Nanobody variants against a thioredoxin family protein from Devosiaceae

Target sequence: MRLSRRLFLTLGVTAGAGLAAGAGLMRAASAQVVHYEYTPEILAEFAASGSPYIVNFWASWCTTCALQQRVIGELQAESQAYLNVPVIRVDWDRERQGELVARLAIPRRSTLVLMDGEEEISRLVAETRREAIEAMFTMAI

Starting nanobody, numbered sequentially along the chain: QLQLVESGGGLVQAGGSMRLSCAASRNIGNYFMGWHRQAPGKQRELVAKIYKTKIYYADSVKGRFTISRDNTKNTVYLQMNSLKVEDTAVYYCAALEPQLVSKYWGQGTQVTVSS

Here is the predicted structure of the unmutated complex.
Amino acid sequence: MRLSRRLFLTLGVTAGAGLAAGAGLMRAASAQVVHYEYTPEILAEFAASGSPYIVNFWASWCTTCALQQRVIGELQAESQAYLNVPVIRVDWDRERQGELVARLAIPRRSTLVLMDGEEEISRLVAETRREAIEAMFTMAI
Amino acid sequence: QLQLVESGGGLVQAGGSMRLSCAASRNIGNYFMGWHRQAPGKQRELVAKIYKTKIYYADSVKGRFTISRDNTKNTVYLQMNSLKVEDTAVYYCAALEPQLVSKYWGQGTQVTVSS
């Protein structure tokens, strides 16, 4: 599997943030979701990889999205297998009227889509329950 | 609803082998099928999963356990070789329906590995 340079930069930033130490900073670090920022090129790389991946339609102002991020971050922190599942985060404000949202018929931010190649395996819309989100990660590994 | 029935558990000496079976009440071709286990005082953990041609194993069982399925019998198997005392647990068959994100569990079968 080929990874973009964005993956390395994202991991470098999270490592730096984790060194600050303290209970408050640990909470912030545990809330961080390891992810790739969406571009058409990043999506195409994971679609060609032969491994499932999650596409996360997200907005920074979205409270449902924040709850989903907290659950995803907890799952990634608890399991190396879950951490290894690629999460591609799609900025809703930038992409809501774009080609990807139209092609996948995404109804709103706070949508998670499990993909394998070009095939959609499952989706969660506005779902925040840990059991449901974990089931998607279980399907991905 | 989908029903799952495990069989094949029991007592085995360390180093031995055992094969678990999970019979499903209907076709399982479109389900993620898996085996989980729960040792006394521990959380249930995923051991192996099969979906179409894709297979996952937990690191603790890689190389020792093999998951397979027979779609003509609607059955999933877990072949467990080189068993260790640490493998002692109740083993549960699970099915996950991707479109509804619905999970089904069997009743479990006890596997006890004696030293």

Nothing was assayed; all structures and effects on binding were computed predictions.

Variant 1. Compared with the starting design, the first incumbent, the binder carrying L96W showed a large loss of predicted affinity. Leu96, in the binder's CDR3, had rested against Ala135 and Met139 of a target helix. The variant could not be placed reliably on the target, perhaps because an indole was too bulky for this site.

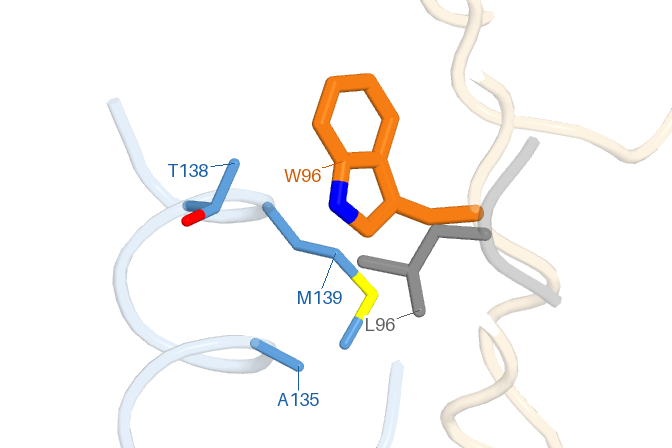
L96W beside target Ala135, Thr138 and Met139, with the old side chain gray, the new one orange and target residues blue. Only one of the repeated predictions is pictured each time, with dashes for its possible hydrogen bonds; the text follows the consensus of the predictions, so the two can differ.

Variant 2. The F32I and K54G variant was predicted to bind far less avidly than the incumbent. Phe32 in CDR1 had covered target Ile121 and Met139, while Lys54 in CDR2 had paired with target Asp116 and hydrogen-bonded to the Gly50 backbone. No dependable complex emerged, and losing either the ring or the charge could have been responsible.

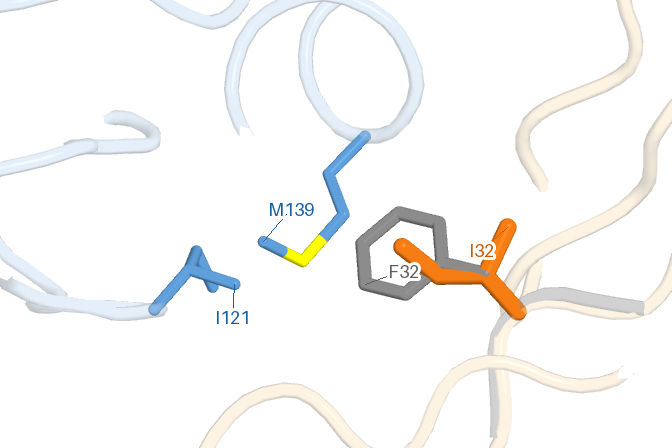
F32I overlaid on the earlier pose, with target Ile121 and Met139.

Variant 3. Introducing Y51F and K52Y into CDR2 brought a steep decline in modelled binding. Tyr51 had only grazed target Ile121, whereas Lys52 had formed a salt bridge with target Glu119. The variant's placement was uncertain, and the cost of removing a hydroxyl could not be separated from that of exchanging a cation for a ring.

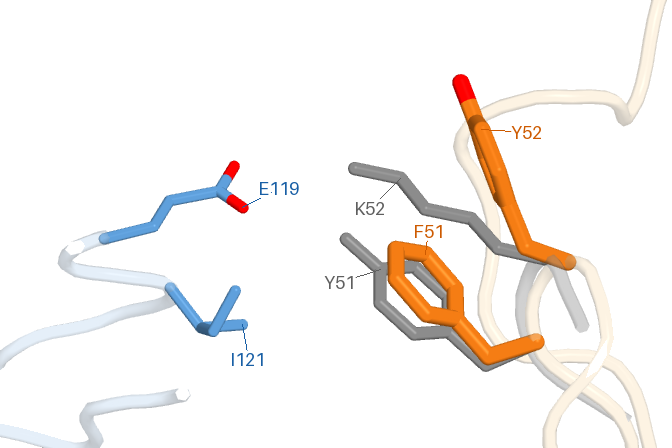
K52Y and Y51F overlaid on the earlier pose, with target Glu119 and Ile121.

Variant 4. Relative to the incumbent, the binder carrying Y51F and Y56E lost much of its predicted affinity. Tyr56 in CDR2 had lain against target Ala81 and Ile141, a nonpolar patch that would probably suit a carboxylate poorly. No clear binding mode was found, however, and Y51F may have contributed.

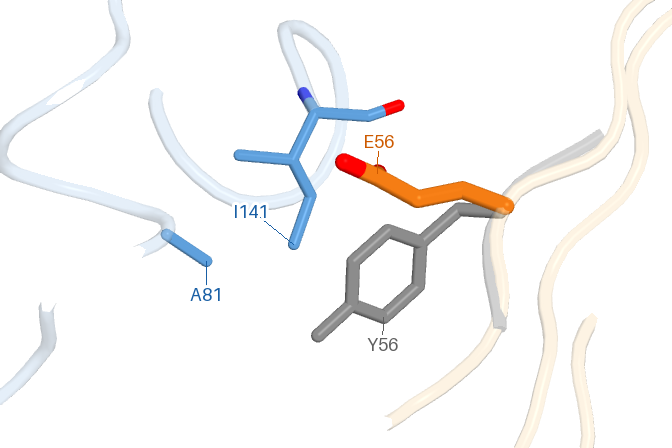
Y56E superimposed on the earlier pose, with target Ala81 and Ile141.

Variant 5. The K52N and Y56W variant was expected to bind much more weakly than the incumbent. Asparagine lacked the charge that had paired with target Glu119, and tryptophan needed more room than tyrosine beside target Ala81 and Ile141. Either might explain why the binder found no settled orientation.

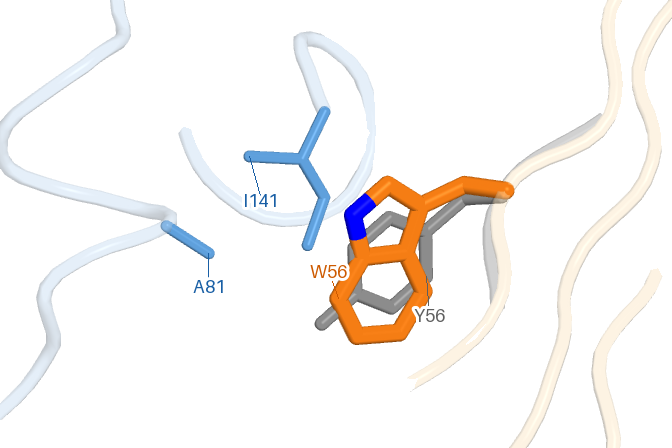
Y56W superimposed on the earlier pose, with target Ala81 and Ile141.

Variant 6. Introducing L96I and P98L into CDR3 caused a sharp fall in computed binding. Pro98 had met target Ile121 and made a backbone hydrogen bond to target Ser122. The new complex was poorly defined; removing proline may have loosened the loop, while branched isoleucine may have fitted target Ala135 and Met139 less well.

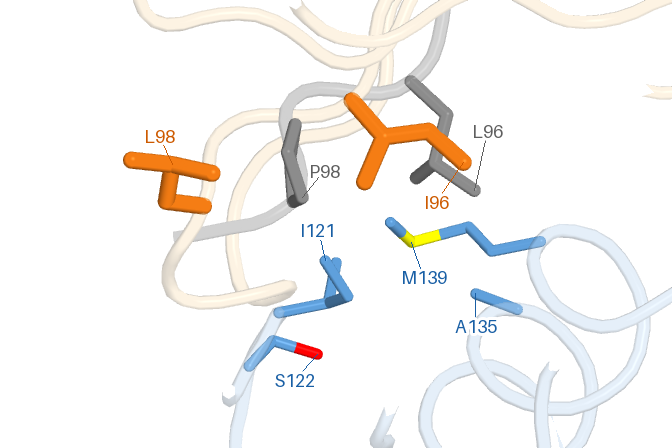
P98L and L96I with target Ile121, Ser122, Ala135 and Met139.

Variant 7. Against the incumbent, still the starting design, the binder carrying F32I and Y56V showed a large drop in predicted affinity. Both aromatic rings gave way to smaller, β-branched side chains, and no reliable pose remained. Hydrophobicity alone was apparently insufficient, whether at target Ile121 and Met139, at Ala81 and Ile141, or at both patches.

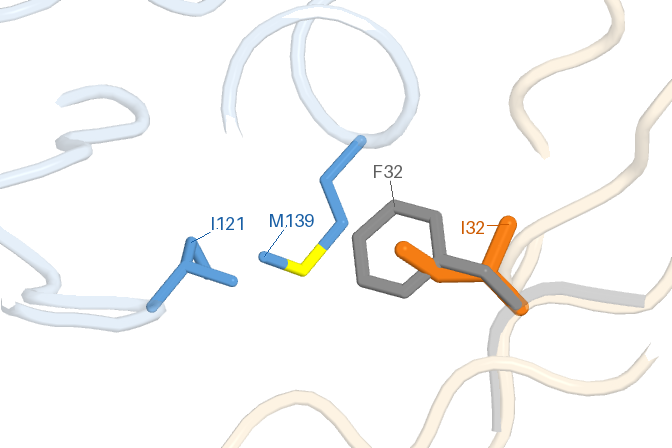
F32I laid onto the earlier pose, with target Ile121 and Met139.

Variant 8. The K54R and Q99K variant was predicted to bind more avidly than the incumbent, and replaced it. Arg54 preserved the bonds to target Gly50 and Asp116 and added packing against target Pro52. Lys99 in CDR3 merely brushed target Glu120 and Ile121. The contacts suggested a benefit from arginine's broad guanidinium group, but neither substitution was tested alone.

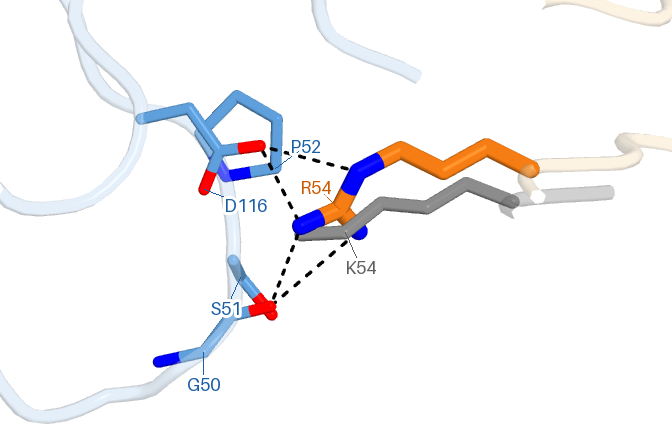
K54R with target Gly50, Ser51, Pro52 and Asp116.

Variant 9. Introducing P98L and V101A into the new incumbent produced a severe decline in predicted binding. In CDR3, Pro98 had supplied the backbone bond to target Ser122, and Val101 had leaned on target Leu124. The variant could not be positioned with confidence, plausibly reflecting a more flexible loop, a smaller nonpolar surface or both.

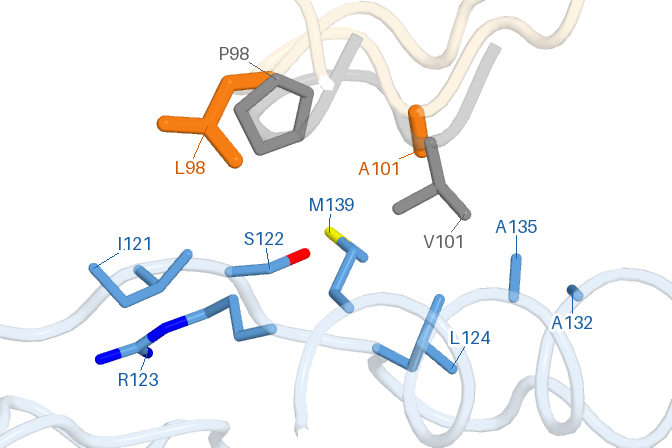
V101A and P98L laid onto the earlier pose, with target residues including Ser122, Leu124 and Met139.

Variant 10. Compared with the incumbent, the binder carrying P98W showed a large loss of computed affinity. No trustworthy complex was obtained. Since tryptophan could in principle make the same backbone bond to target Ser122, proline's compact shape or its restraint of the loop probably mattered.

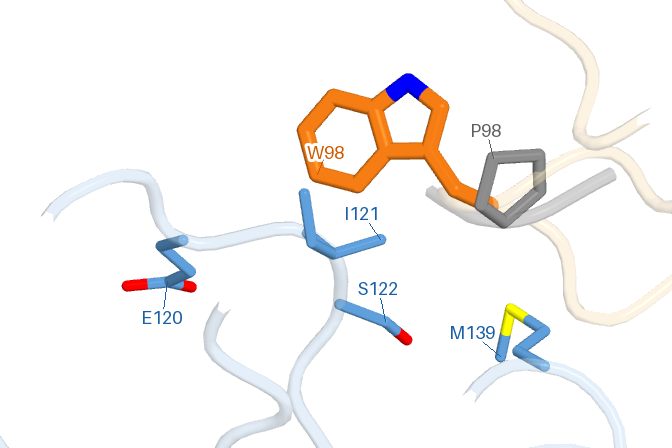
P98W with target Glu120, Ile121, Ser122 and Met139.

Variant 11. The Y56I variant was expected to bind less avidly than the incumbent. Isoleucine still reached target Ile141 but no longer Ala81. Elsewhere, binder Tyr51 gained packing on target Ile121 and binder Lys52 a salt bridge to target Glu119, while binder Leu96 and Val101 parted from target Ala135 and Leu124, respectively. The shorter side chain seemed to alter how the whole binder sat.

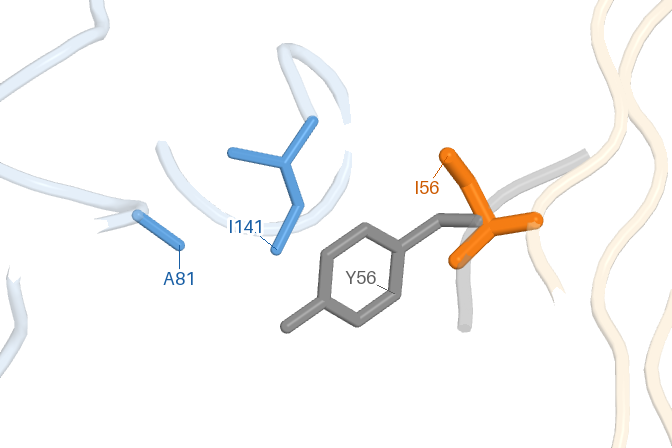
Y56I with target Ala81 and Ile141.

Variant 12. Introducing F32L and K99F led to a steep fall in modelled binding. Leucine removed the flat ring that had covered target Ile121 and Met139, and phenylalanine replaced a cation lying near target Glu120. The resulting geometry was uncertain; the firmer original contacts made position 32 the likelier cause, though it was not isolated.

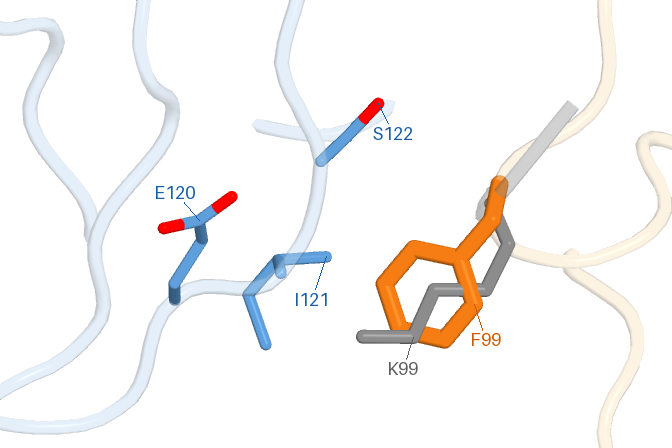
K99F overlaid on the earlier pose, with target Glu120, Ile121 and Ser122.

Variant 13. Relative to the incumbent, the binder carrying F32I and Y56R had far lower predicted affinity. It gave up the ring against target Ile121 and Met139 and put a charge where tyrosine had met nonpolar target Ala81 and Ile141. Either change could account for the lack of a convincing complex.

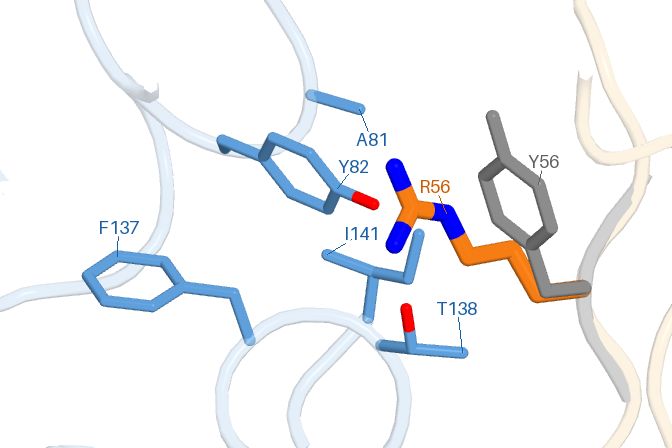
Y56R overlaid on the earlier pose, with target Ala81, Tyr82, Phe137, Thr138 and Ile141.

Variant 14. The K52D variant was predicted to bind more weakly than the incumbent. Neither Lys52 in this incumbent nor Asp52 held a persistent contact with the target, so direct contacts did not explain the result. Repulsion from nearby target Glu119 was a reasonable inference.

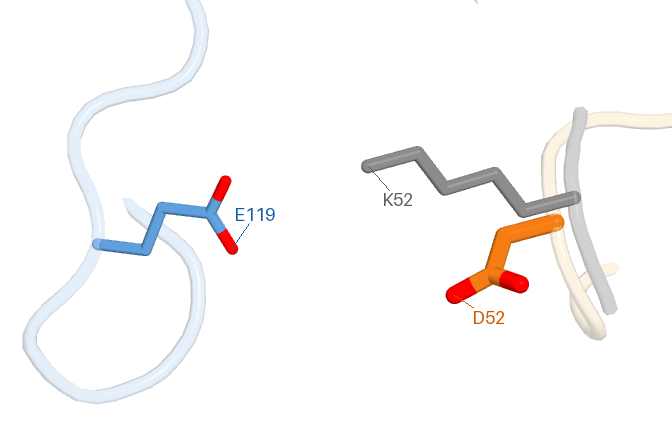
K52D with target Glu119.

Variant 15. Introducing L96Y and V101Q gave a large decline in computed binding. Aliphatic side chains that had met target Ala135, Met139 and Leu124 became larger and more polar, and the binding mode was left unresolved. Crowding or the cost of burying polar groups may have been responsible.

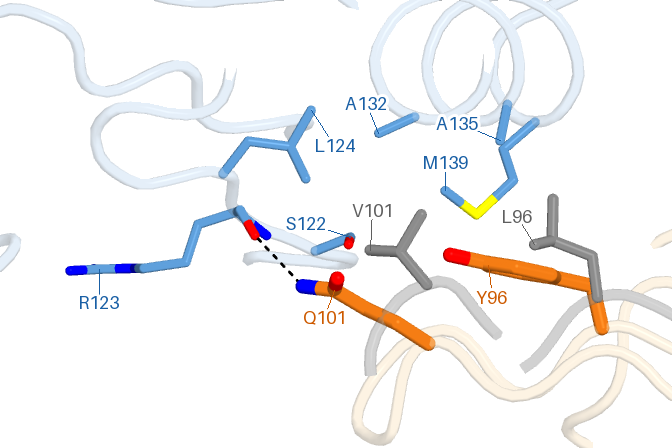
V101Q and L96Y with target residues including Leu124, Ala135 and Met139.

Variant 16. Compared with the incumbent, the binder carrying K52R and E97D showed a gain in predicted affinity, and both substitutions were carried forward. Arg52 formed a salt bridge with target Glu119, perhaps through its longer reach, while position 97 in CDR3 made no lasting target contact before or after. The bridge was a plausible explanation, although an effect of Asp97 on the loop could not be excluded.

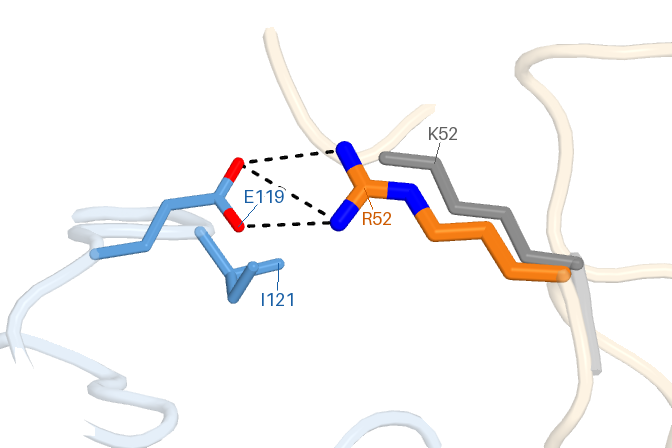
K52R with target Glu119 and Ile121.

Variant 17. The P98A variant was expected to bind far less avidly than the new incumbent. Pro98 had maintained the backbone bond to target Ser122, whereas the alanine variant had no well-defined placement. Because a small replacement fared poorly just as large ones had, loss of the proline ring was a better explanation than crowding alone.

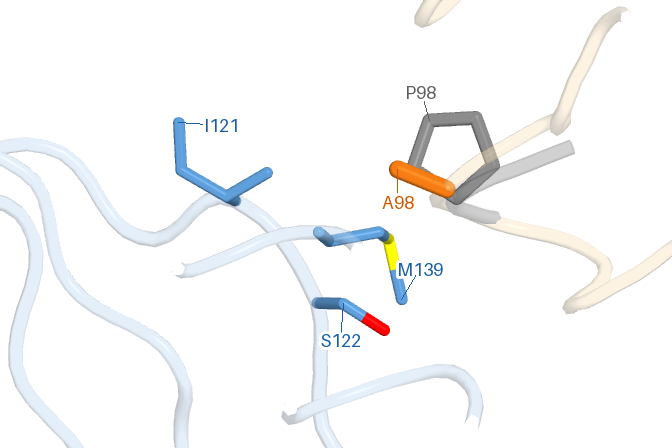
P98A with target Ile121, Ser122 and Met139.

Variant 18. Introducing K103W yielded a large improvement in predicted binding, and the variant became the incumbent. Lys103 in CDR3 had made no stable target contact, but Trp103 lay against Ala135 and Thr138 of the target helix. Binder Pro98 and Val101 also gained contact with target Met139. The indole probably covered exposed helix surface and helped seat the loop.

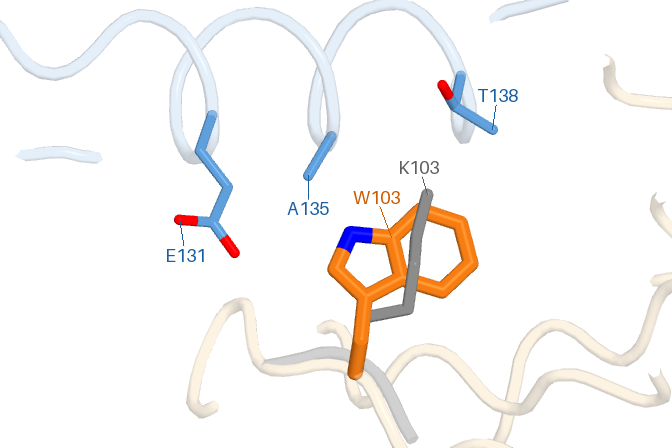
K103W with target Glu131, Ala135 and Thr138.

The best design overall carried K52R, K54R, E97D, Q99K and K103W. It had a confidently modelled interface and was predicted to bind far better than the start.

Final sequence: QLQLVESGGGLVQAGGSMRLSCAASRNIGNYFMGWHRQAPGKQRELVAKIYRTRIYYADSVKGRFTISRDNTKNTVYLQMNSLKVEDTAVYYCAALDPKLVSWYWGQGTQVTVSS

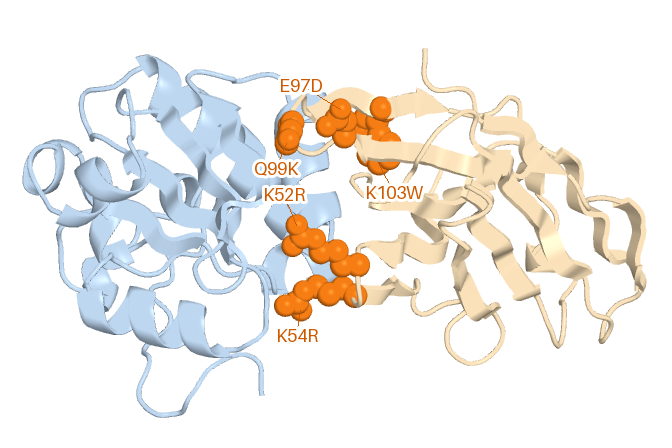
The whole final complex, with the target pale blue, the binder pale orange and side chains that differ from the start as orange spheres.

The predictions favored a binder that covered the target's nonpolar strand and helix surface with closely fitted side chains: Phe32 on target Ile121 and Met139, Leu96 on target Ala135 and Met139, and Val101 on target Leu124, Ala132 and Met139. Single substitutions supported tryptophan at binder position 103, leucine at 96, tyrosine at 56 against target Ile141, and proline at 98 beside target Ser122. Evidence for Phe32 and Val101 came only from paired changes.

Around this core, the favored designs had basic residues in CDR2, with Arg52 facing target Glu119 and Arg54 facing target Asp116, although each arginine arrived with another substitution. Binder Lys49, never varied, hydrogen-bonded to the backbone of target Thr138, Met139 and Ile141. The predictions argued against an acid at binder position 52, extra bulk at 96, replacement of Pro98, and exchanging the rings at 32 and 56 for smaller or charged side chains.